Q: A single arginine stands out in this site, on a loop leading toward a helix. It belongs to a DUF1659 domain-containing protein from Clostridium, and the binder is an antibody Fv.

The target sequence is: MAKSTNIKSSLFLKYHLGQDDKGKEVYKTQTFNNVRTAAADEDIYSVGMALGSLLPDPIVEIFRKNVHLLTEN

The starting heavy and light chains are: VH: QVQLQESGPGLVKPSETLSVTCTVSGGPLISGNIVLGWIRQPPGKGLEWIGSILSPILTEYNPSLKSRVTISVDTSKNQFSLKLSSVTAADTAVYYCARRVLNFPNPKKPSKKKDFYHWGQGTLVTVSS VL: DIQMTQSPSTLSASVGDSVTITCRASQSISNRVAWYQQKPGKAPKLLIYKASNLESGVPSRFSGSGSGTEFTLTISSLQPDDFATYYCQQDRTLEITFGQGTKLEIK

Computed backbone of the complex, before any changes:
């Protein structure tokens, strides 16, 4: 049997920069790699929104990335 | 009206761990929008950021110090602390704590709150034999 | 990682002069710059936040400007109390970066 343990969490802010000179939409991602693995998704979302207040460009999406270690039970 | 007060050891021997504590009064320590930070200034030198923690969920450290630095929070005492291991004379500095409240976006009610850092007065820590 | 490059390192001026201190960011930081004044043995004192807003109690002879990557602090009609060290600081991220400082000396 396998056990899954979240060992690393990251927060990604995707924000919209506008269009390039060909009219294509341009996005950028800001990454924070040192998120507490036990943090609830609601708290991570709140932190992401607060960090977005520092950006001149609007946030379109907030992502959580988790890395899980699989071990034998 | 928030006040920050550093408390440190004054003197630390080389190779030991430097520990400084910041006590926060007049405001919360933990919220989804509160940044807590540490800054230092060696005598006669400029200001150097050590690290920050946001709502004890997200931490960032100065890459040059990252291997030696830990920031921790004690909500029961409304305190946060800096630990810097394996110190040398180069770690002699005035250590400052700082606190900042970020705004949550609200398109109906744009925030008028100031979101700059509030600083403590600093505490000198000397690394010497 | 955002680097702040501040110039000049030292500035000599007389009472009544106007001076300008420049700070450049290694990438765009919008208006997320603060300026501090520091006197020997004292903690830094906030003067300007969000590039151009005066903090309460700061004389109107202090002004800030800039956006993106280039920012200035201007002190008009220097007073004796203005001779100090000045720092710019970016606060767009959790990684707080300071300029190297500018020492403003009396001529």
């Amino acid at each position: 049997m396998a056990k899954s343990t979240n060992i690393k969490s990251s927060l990604f802010l995707k924000y919209h920069l506008g269009q390039d000179d060909k009219g294509k939409e341009v996005y950028k991602t800001q990454t924070f790699n040192n998120v507490r693995t036990a943090a609830a998704d609601e708290d991570i979302y709140s932190v992401g929104m607060a960090l977005g207040s520092l950006l001149p460009d609007p946030i379109v999406e907030i992502f959580r990335k988790n890395v899980h270690l699989l071990t034998e039970n | 009206q928030v006040q920050l007060q550093e408390s440190g050891p004054g003197l630390v021997k080389p190779s030991e761990t430097l520990s400084v504590t910041c006590t926060v009064s007049g405001g919360p320590l933990i919220s989804g929008n509160i940044v807590l930070g540490w800054i230092r200034q060696p005598p006669g030198k400029g200001l150097e950021w050590i690290g920050s923690i946001l709502s004890p969920i997200l931490t960032e450290y100065n890459p040059s110090l990252k291997s030696r630095v830990t920031i921790s929070v004690d909500t029961s005492k409304n305190q946060f602390s800096l630990k810097l291991s394996s110190v040398t004379a180069a770690d002699t500095a005035v250590y400052y704590c700082a606190r900042r409240v970020l705004n949550f976006p609200n398109p109906k009610k744009p925030s008028k709150k100031k979101d700059f850092y509030h600083w403590g007065q600093g505490t000198l820590v000397t690394v010497s034999s | 990682d955002i680097q702040m490059t501040q110039s000049p390192s030292t500035l000599s001026a007389s009472v009544g002069d106007s001076v300008t201190i420049t700070c450049r960011a290694s990438q765009s930081i919008s208006n997320r710059v603060a300026w501090y004044q520091q006197k020997p043995g004292k903690a830094p004192k906030l003067l300007i936040y969000k590039a151009s807003n005066l903090e309460s109690g700061v004389p109107s002879r202090f002004s800030g400007s800039g956006s993106g990557t280039e920012f200035t602090l201007t002190i008009s009609s220097l007073q004796p109390d203005d001779f100090a060290t000045y720092y710019c600081q970016q606060d767009r991220t959790l990684e707080i970066t300071f300029g190297q400082g500018t020492k403003l000396e009396i001529k």

How do they meet?

A: Heavy CDR-H2 forms backbone hydrogen bonds with that arginine, target R36, and with target N34. CDR-H3 lies against the target helix around M49 and A50, while the light chain reaches target Q30, L51 and P56. All structures and binding effects here are computed, and none is measured. Numbering runs sequentially along each chain, and binder residues are marked heavy or light.

Q: What would you expect heavy T59E/L102Y with light D91S to do to binding?

A: Probably weaken it greatly. Heavy T59 hydrogen-bonds to target N34, heavy L102 rests on target A50, L51 and L54, and light D91 grazes target L54. The mutant has no reliable pose, so its contacts are unknown. Tyrosine may be too bulky against the helix, but any of the edits could be responsible.

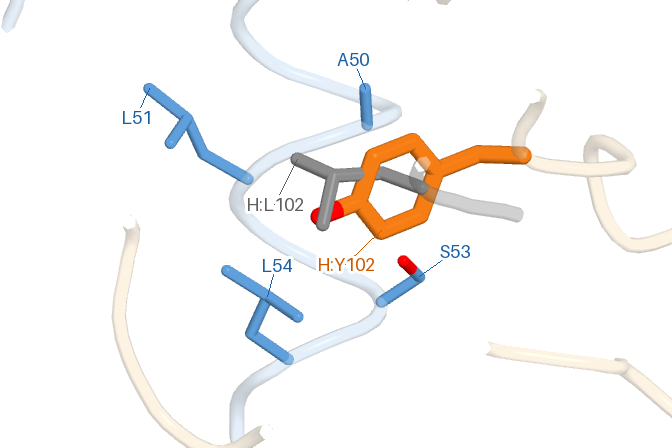
Heavy L102Y is shown near target A50, L51, S53 and L54, with the old side chain gray, the new one orange and the target blue. The close-ups each come from a single predicted structure, whose polar contacts are dashed; the text goes by what most predictions agree on, which may be fewer bonds.

Q: What happens to affinity when heavy P105Y is introduced?

A: Predicted affinity rises, and this becomes the running best. The proline lies against target M49 and S53. Tyrosine keeps M49, reaches target G52, P58 and I59, and hydrogen-bonds to the backbones of M49 and I59. The gain plausibly comes from a longer side chain with a polar tip, together with a backbone NH, which proline lacks.

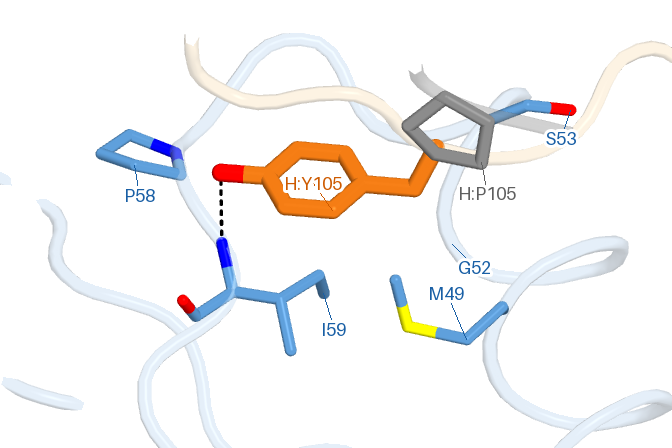
Heavy P105Y is shown with target M49, G52, S53, P58 and I59.

Q: Should I expect heavy P56S/I57V/E60Q to boost binding?

A: Yes, a boost is predicted, and all three edits are carried forward. Heavy S56 gains a backbone hydrogen bond to target R36, which proline only brushes. Heavy V57 keeps its own bond to R36 and its packing on target A39, I44 and V47, though it drops D43. Heavy Q60 stays peripheral, and heavy L102 slips off target L54. The extra bond is a plausible cause, but no edit is tested alone.

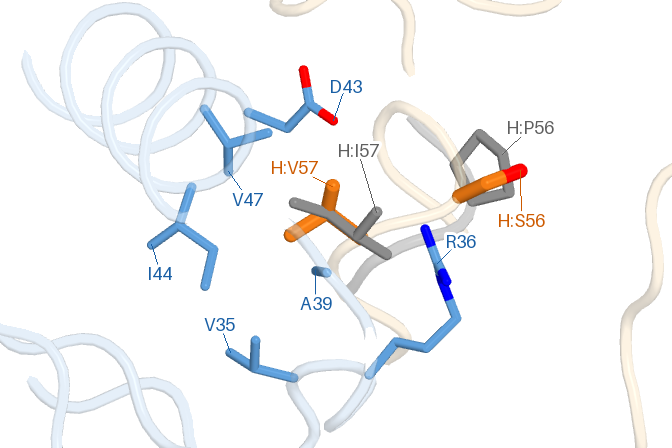
Heavy I57V and P56S are shown with target R36, A39, D43, I44 and V47.

Q: Tell me whether heavy Q60A/Y61R/L102Y affects binding.

A: It seems to: predicted binding weakens sharply. In the running best, heavy Q60 skims target F32, heavy Y61 has no lasting contact, and heavy L102 sits on target A50. No dependable pose emerges for the mutant. That happens with both mutants containing heavy L102Y, which casts suspicion on the tyrosine without isolating it.

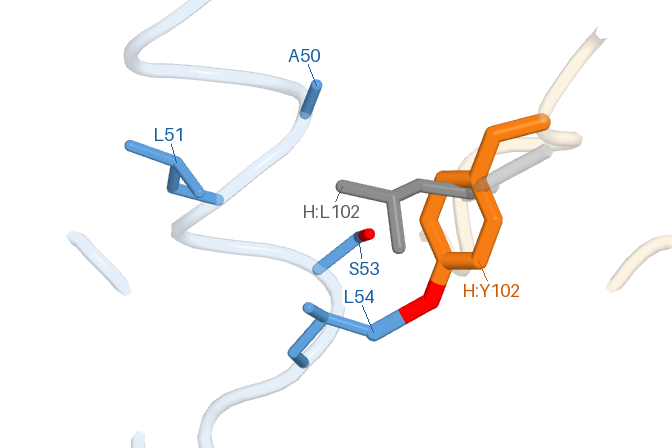
Heavy L102Y is shown beside target A50, L51, S53 and L54.

Q: Would heavy V57I/Y105L/F116L be a stronger or a weaker candidate?

A: Weaker, by the prediction. Heavy L105 holds none of the tyrosine's contacts, and nearby heavy N103 loses its bond to target S53. Heavy I57 trades target I44 for D43, while heavy 116 stays off the target. Heavy L58 shifts from target N34 to V47 and L51. The lost CDR-H3 contacts look like the main cost.

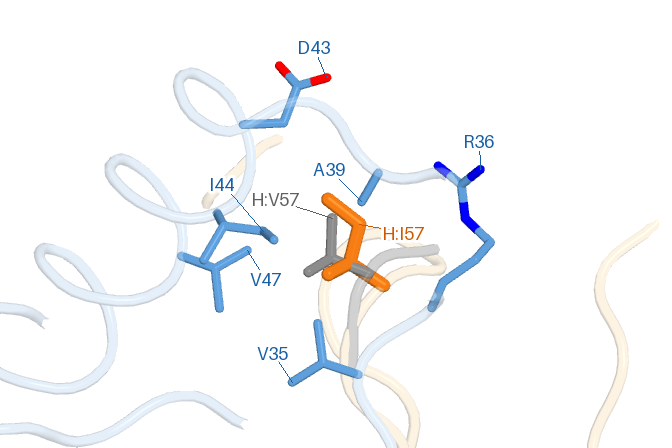
Heavy V57I is shown with target R36, A39, D43, I44 and V47.

Q: What would you expect from heavy L58F alone?

A: Probably weaker binding. The leucine lies against target F32 and N34, whereas phenylalanine keeps only F32. Heavy T59 loses its backbone pairing with N34, and light S30 leaves target P56, although light R92 picks up target L55. The larger ring may push the neighbouring backbone out of position.

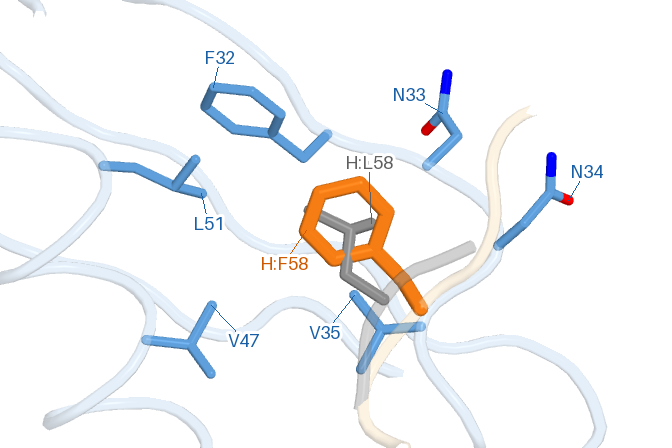
Heavy L58F is shown with target F32, N34, V47 and L51.

Q: What happens to affinity with heavy V57S/T59I and light S30T?

A: Predicted affinity falls steeply. Heavy S57 keeps the backbone bond to target R36 but gives up valine's packing on target A39, I44 and V47, as might be expected of a small polar group on a nonpolar patch. Heavy I59 loses the bond to target N34. Light T30 still meets target P56, and heavy F104 gains target S46, so the damage probably lies in CDR-H2.

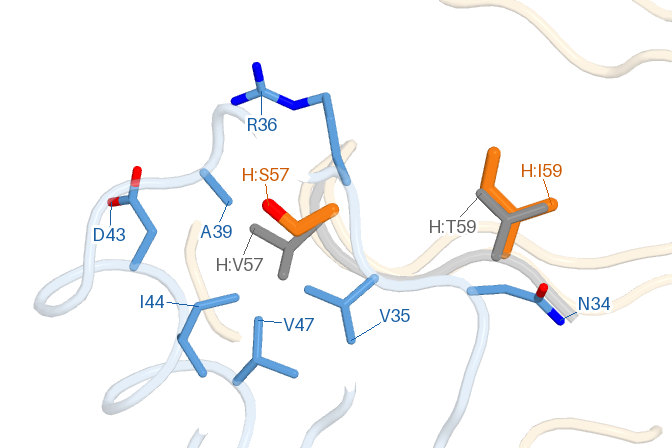
Heavy V57S and T59I are shown with target N34, R36, A39, I44 and V47.

Q: Should I expect heavy V57A/L102V/F104Y to boost binding?

A: No, a large decline is predicted. All three original residues make nonpolar contacts: heavy V57 with target A39, I44 and V47, heavy L102 with target A50, and heavy F104 with target M49 and A50. Shrinking two and adding a hydroxyl to the third may spoil that fit, but the mutant's pose is too uncertain to tell.

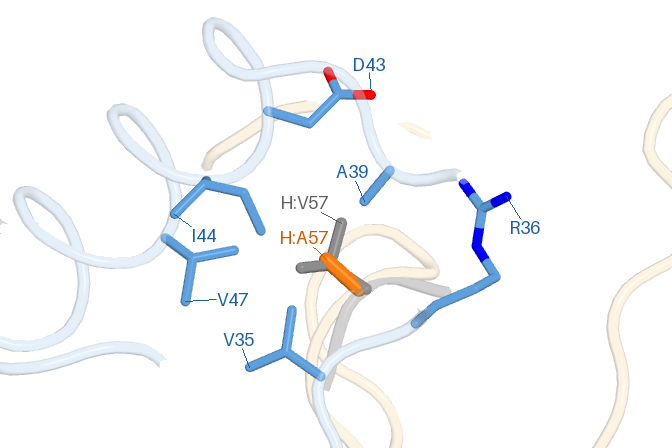
Heavy V57A is shown with target R36, A39, I44 and V47.

Q: Tell me whether heavy D115N with light T93F/I96E affects binding.

A: It seems to: predicted binding improves, making this the running best. Light T93 hardly reaches target L54, whereas phenylalanine settles against target Q30, F32, L54 and L55, a mostly nonpolar surface suited to a ring. Heavy 115 loses a glancing contact with target L54, and light 96 has no steady contact before or after. Heavy L102 regains target L54, while light L94 leaves target L51. The ring is the likeliest contributor.

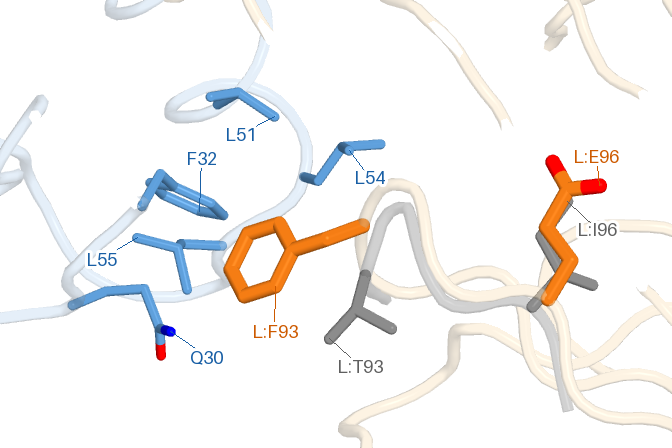
Light T93F and I96E are shown with target Q30, F32, L51, L54 and L55.

Q: Would heavy K112P be a stronger or a weaker candidate?

A: Neither; it is predicted to be about equivalent. This CDR-H3 position has no lasting contact with the target as lysine or proline, which may be why the change is tolerated. The running best keeps lysine.

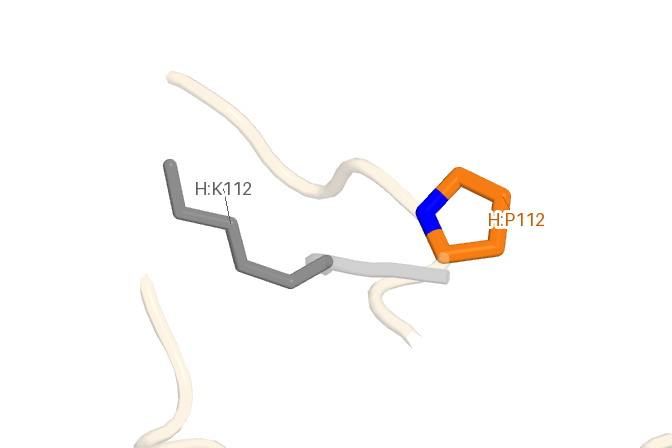
Heavy K112P is shown, with no target residue close enough to draw.

Q: What would you expect heavy S55T/S56N with light F93Y to do?

A: Probably weaken binding a great deal. Heavy 55 still grazes target V47, and heavy N56 keeps the bond to target R36, but heavy V57 loses target D43, a contact it has in the running best. Light Y93 retains target Q30, F32 and L55 while losing L54, which light R32 picks up. The hydroxyl may suit this surface poorly, but such modest shifts do not explain so large a drop.

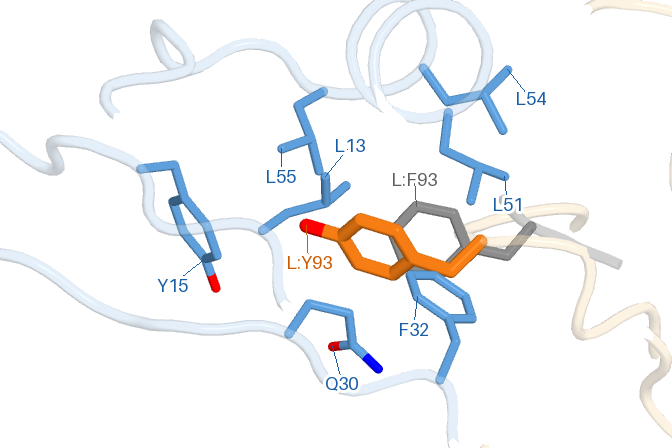
Light F93Y is shown with target Q30, F32, L54 and L55.

Q: What happens to affinity with heavy G32L/T59V/L102T?

A: Predicted affinity falls sharply, and no trustworthy pose remains. Heavy G32 lies just off target S46, V47 and A50, where leucine may not fit. Heavy T59V removes a hydroxyl beside target N34, and heavy L102T puts a shorter, more polar group where leucine covers target A50 and L54. These effects cannot be separated.

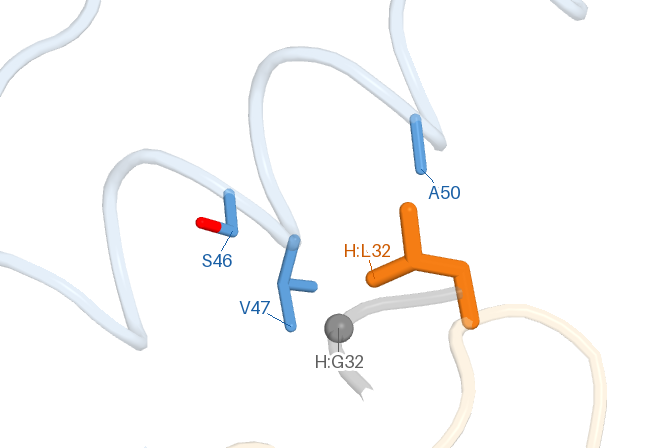
Heavy G32L is shown with target S46, V47 and A50.

Q: Should I expect light F93T to boost binding?

A: No, a decline is predicted. Threonine loses the ring's contacts with target Q30, F32, L54 and L55, and the return of light L94 to target L51 does not compensate. Because heavy N115 and light E96 stay in place, this reversal shows that the phenylalanine itself contributes in the model.

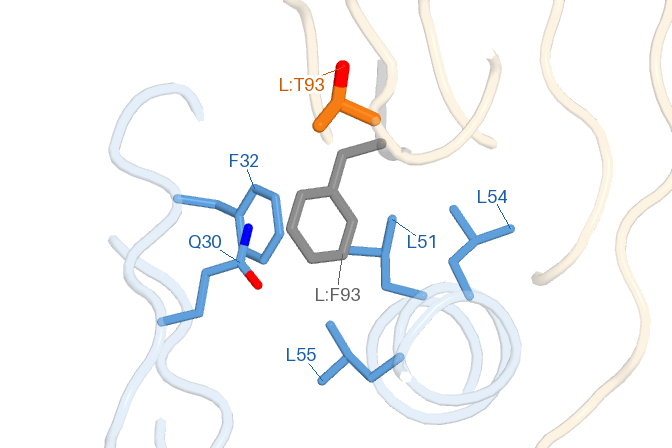
Light F93T is shown with target Q30, F32, L51, L54 and L55.

Q: Tell me whether heavy L54W with light R92Y/F93R affects binding.

A: It seems to: modelled binding weakens greatly. Heavy W54 adds target A50 and L54 to leucine's V47 and L51, and light Y92 exchanges several glancing contacts for packing on target P56. Light R93, however, only brushes target Q30, abandoning F32, L54 and L55. The added contacts do not rescue the mutant, perhaps because a charged side chain is a poor substitute for the ring.

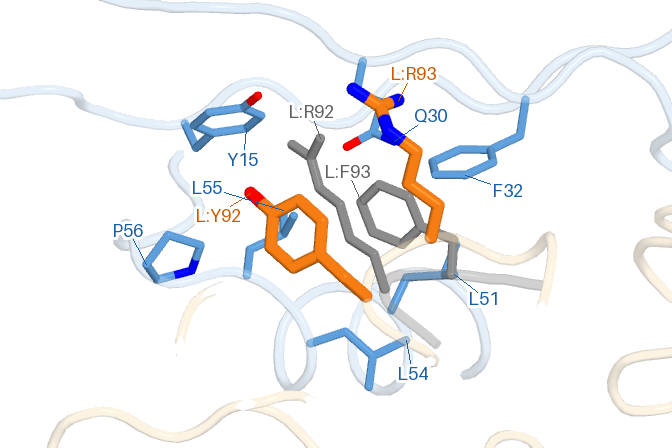
Light F93R and R92Y are shown with target Q30, F32, L54, L55 and P56.

Q: Would heavy G32P/V57I/Y105L be a stronger or a weaker candidate?

A: Much weaker, by the prediction. Heavy P32 presses on target S46 and V47, which glycine only skims, and heavy I57 loses target I44. Heavy L105 stays on the target here, keeping the backbone bond to M49, but misses target P58 and the bond to I59. Light F93 also loses target L54. Both mutants with heavy V57I/Y105L fare worse, and proline may add strain to CDR-H1.

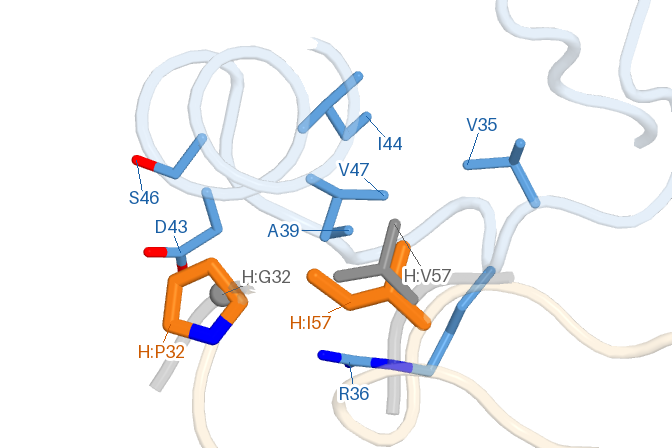
Heavy V57I and G32P are shown with target R36, I44, S46 and V47.

Q: What would you expect from heavy L54I/T59I with light F93L?

A: Probably weaker binding. Heavy I54 keeps leucine's contacts with target V47 and L51, but heavy I59 loses both bonds to target N34. Light L93 reaches target Q30 and F32 while falling short of L54 and L55, suggesting that size and shape matter there as well as hydrophobicity. Either loss could account for the decline.

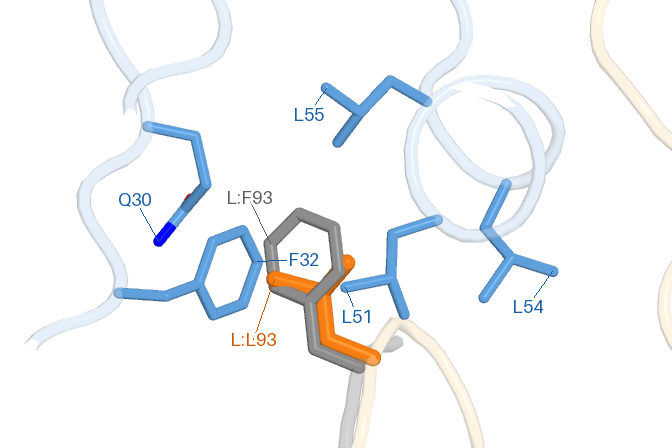
Light F93L is shown with target Q30, F32, L54 and L55.

Q: What happens to affinity with heavy F104I/S111I and light F93T?

A: Predicted affinity falls. Heavy F104 covers target S46, M49 and A50, whereas isoleucine only grazes the helix. Heavy I111 gains a faint contact with target S53, and light T93 retains just a trace of target Q30. Since light F93T is unfavorable alone, the cost of the heavy edits is unclear.

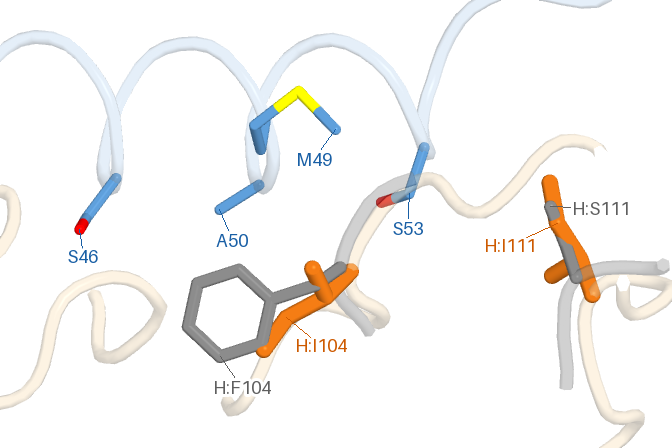
Heavy F104I and S111I are shown with target S46, M49, A50 and S53.

Q: Which design comes out best overall?

A: The one carrying heavy P56S/I57V/E60Q/P105Y/D115N and light T93F/I96E. Its modelled interface is confident, and it is predicted to bind far better than the start.

Its sequences are: VH: QVQLQESGPGLVKPSETLSVTCTVSGGPLISGNIVLGWIRQPPGKGLEWIGSILSSVLTQYNPSLKSRVTISVDTSKNQFSLKLSSVTAADTAVYYCARRVLNFYNPKKPSKKKNFYHWGQGTLVTVSS VL: DIQMTQSPSTLSASVGDSVTITCRASQSISNRVAWYQQKPGKAPKLLIYKASNLESGVPSRFSGSGSGTEFTLTISSLQPDDFATYYCQQDRFLEETFGQGTKLEIK

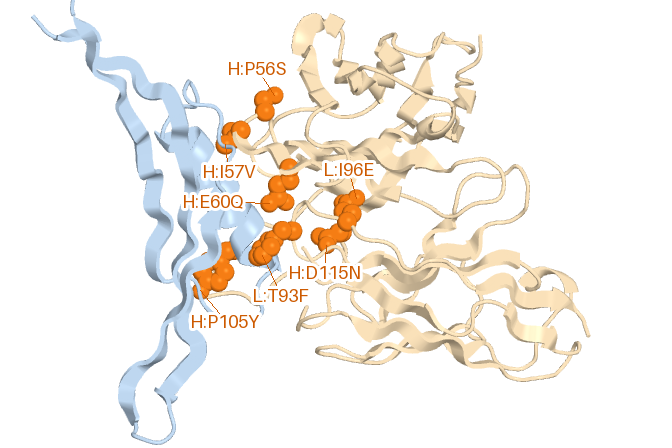
The final complex is shown with the target pale blue, the binder pale orange and the side chains that differ from the start as orange spheres.

Q: What does this target want from a binder?

A: The predictions favor two aromatic anchors, each supported by a single edit: tyrosine at heavy 105, reaching from target M49 to I59, and phenylalanine at light 93, covering target Q30, F32, L54 and L55. They also favor a CDR-H2 that hydrogen-bonds along target N34 and R36, with serine at heavy 56, compact nonpolar valine at 57, leucine at 58 and threonine at 59. Heavy L54, L102 and F104 supply nonpolar packing on the helix, with heavy N103 bonding to target S53.

The predictions disfavor phenylalanine at heavy 58 and threonine at light 93. Less certainly, because these edits come in groups, they argue against shrinking heavy 57 below valine, enlarging heavy G32, replacing heavy T59 or L102, or exchanging either anchor for leucine.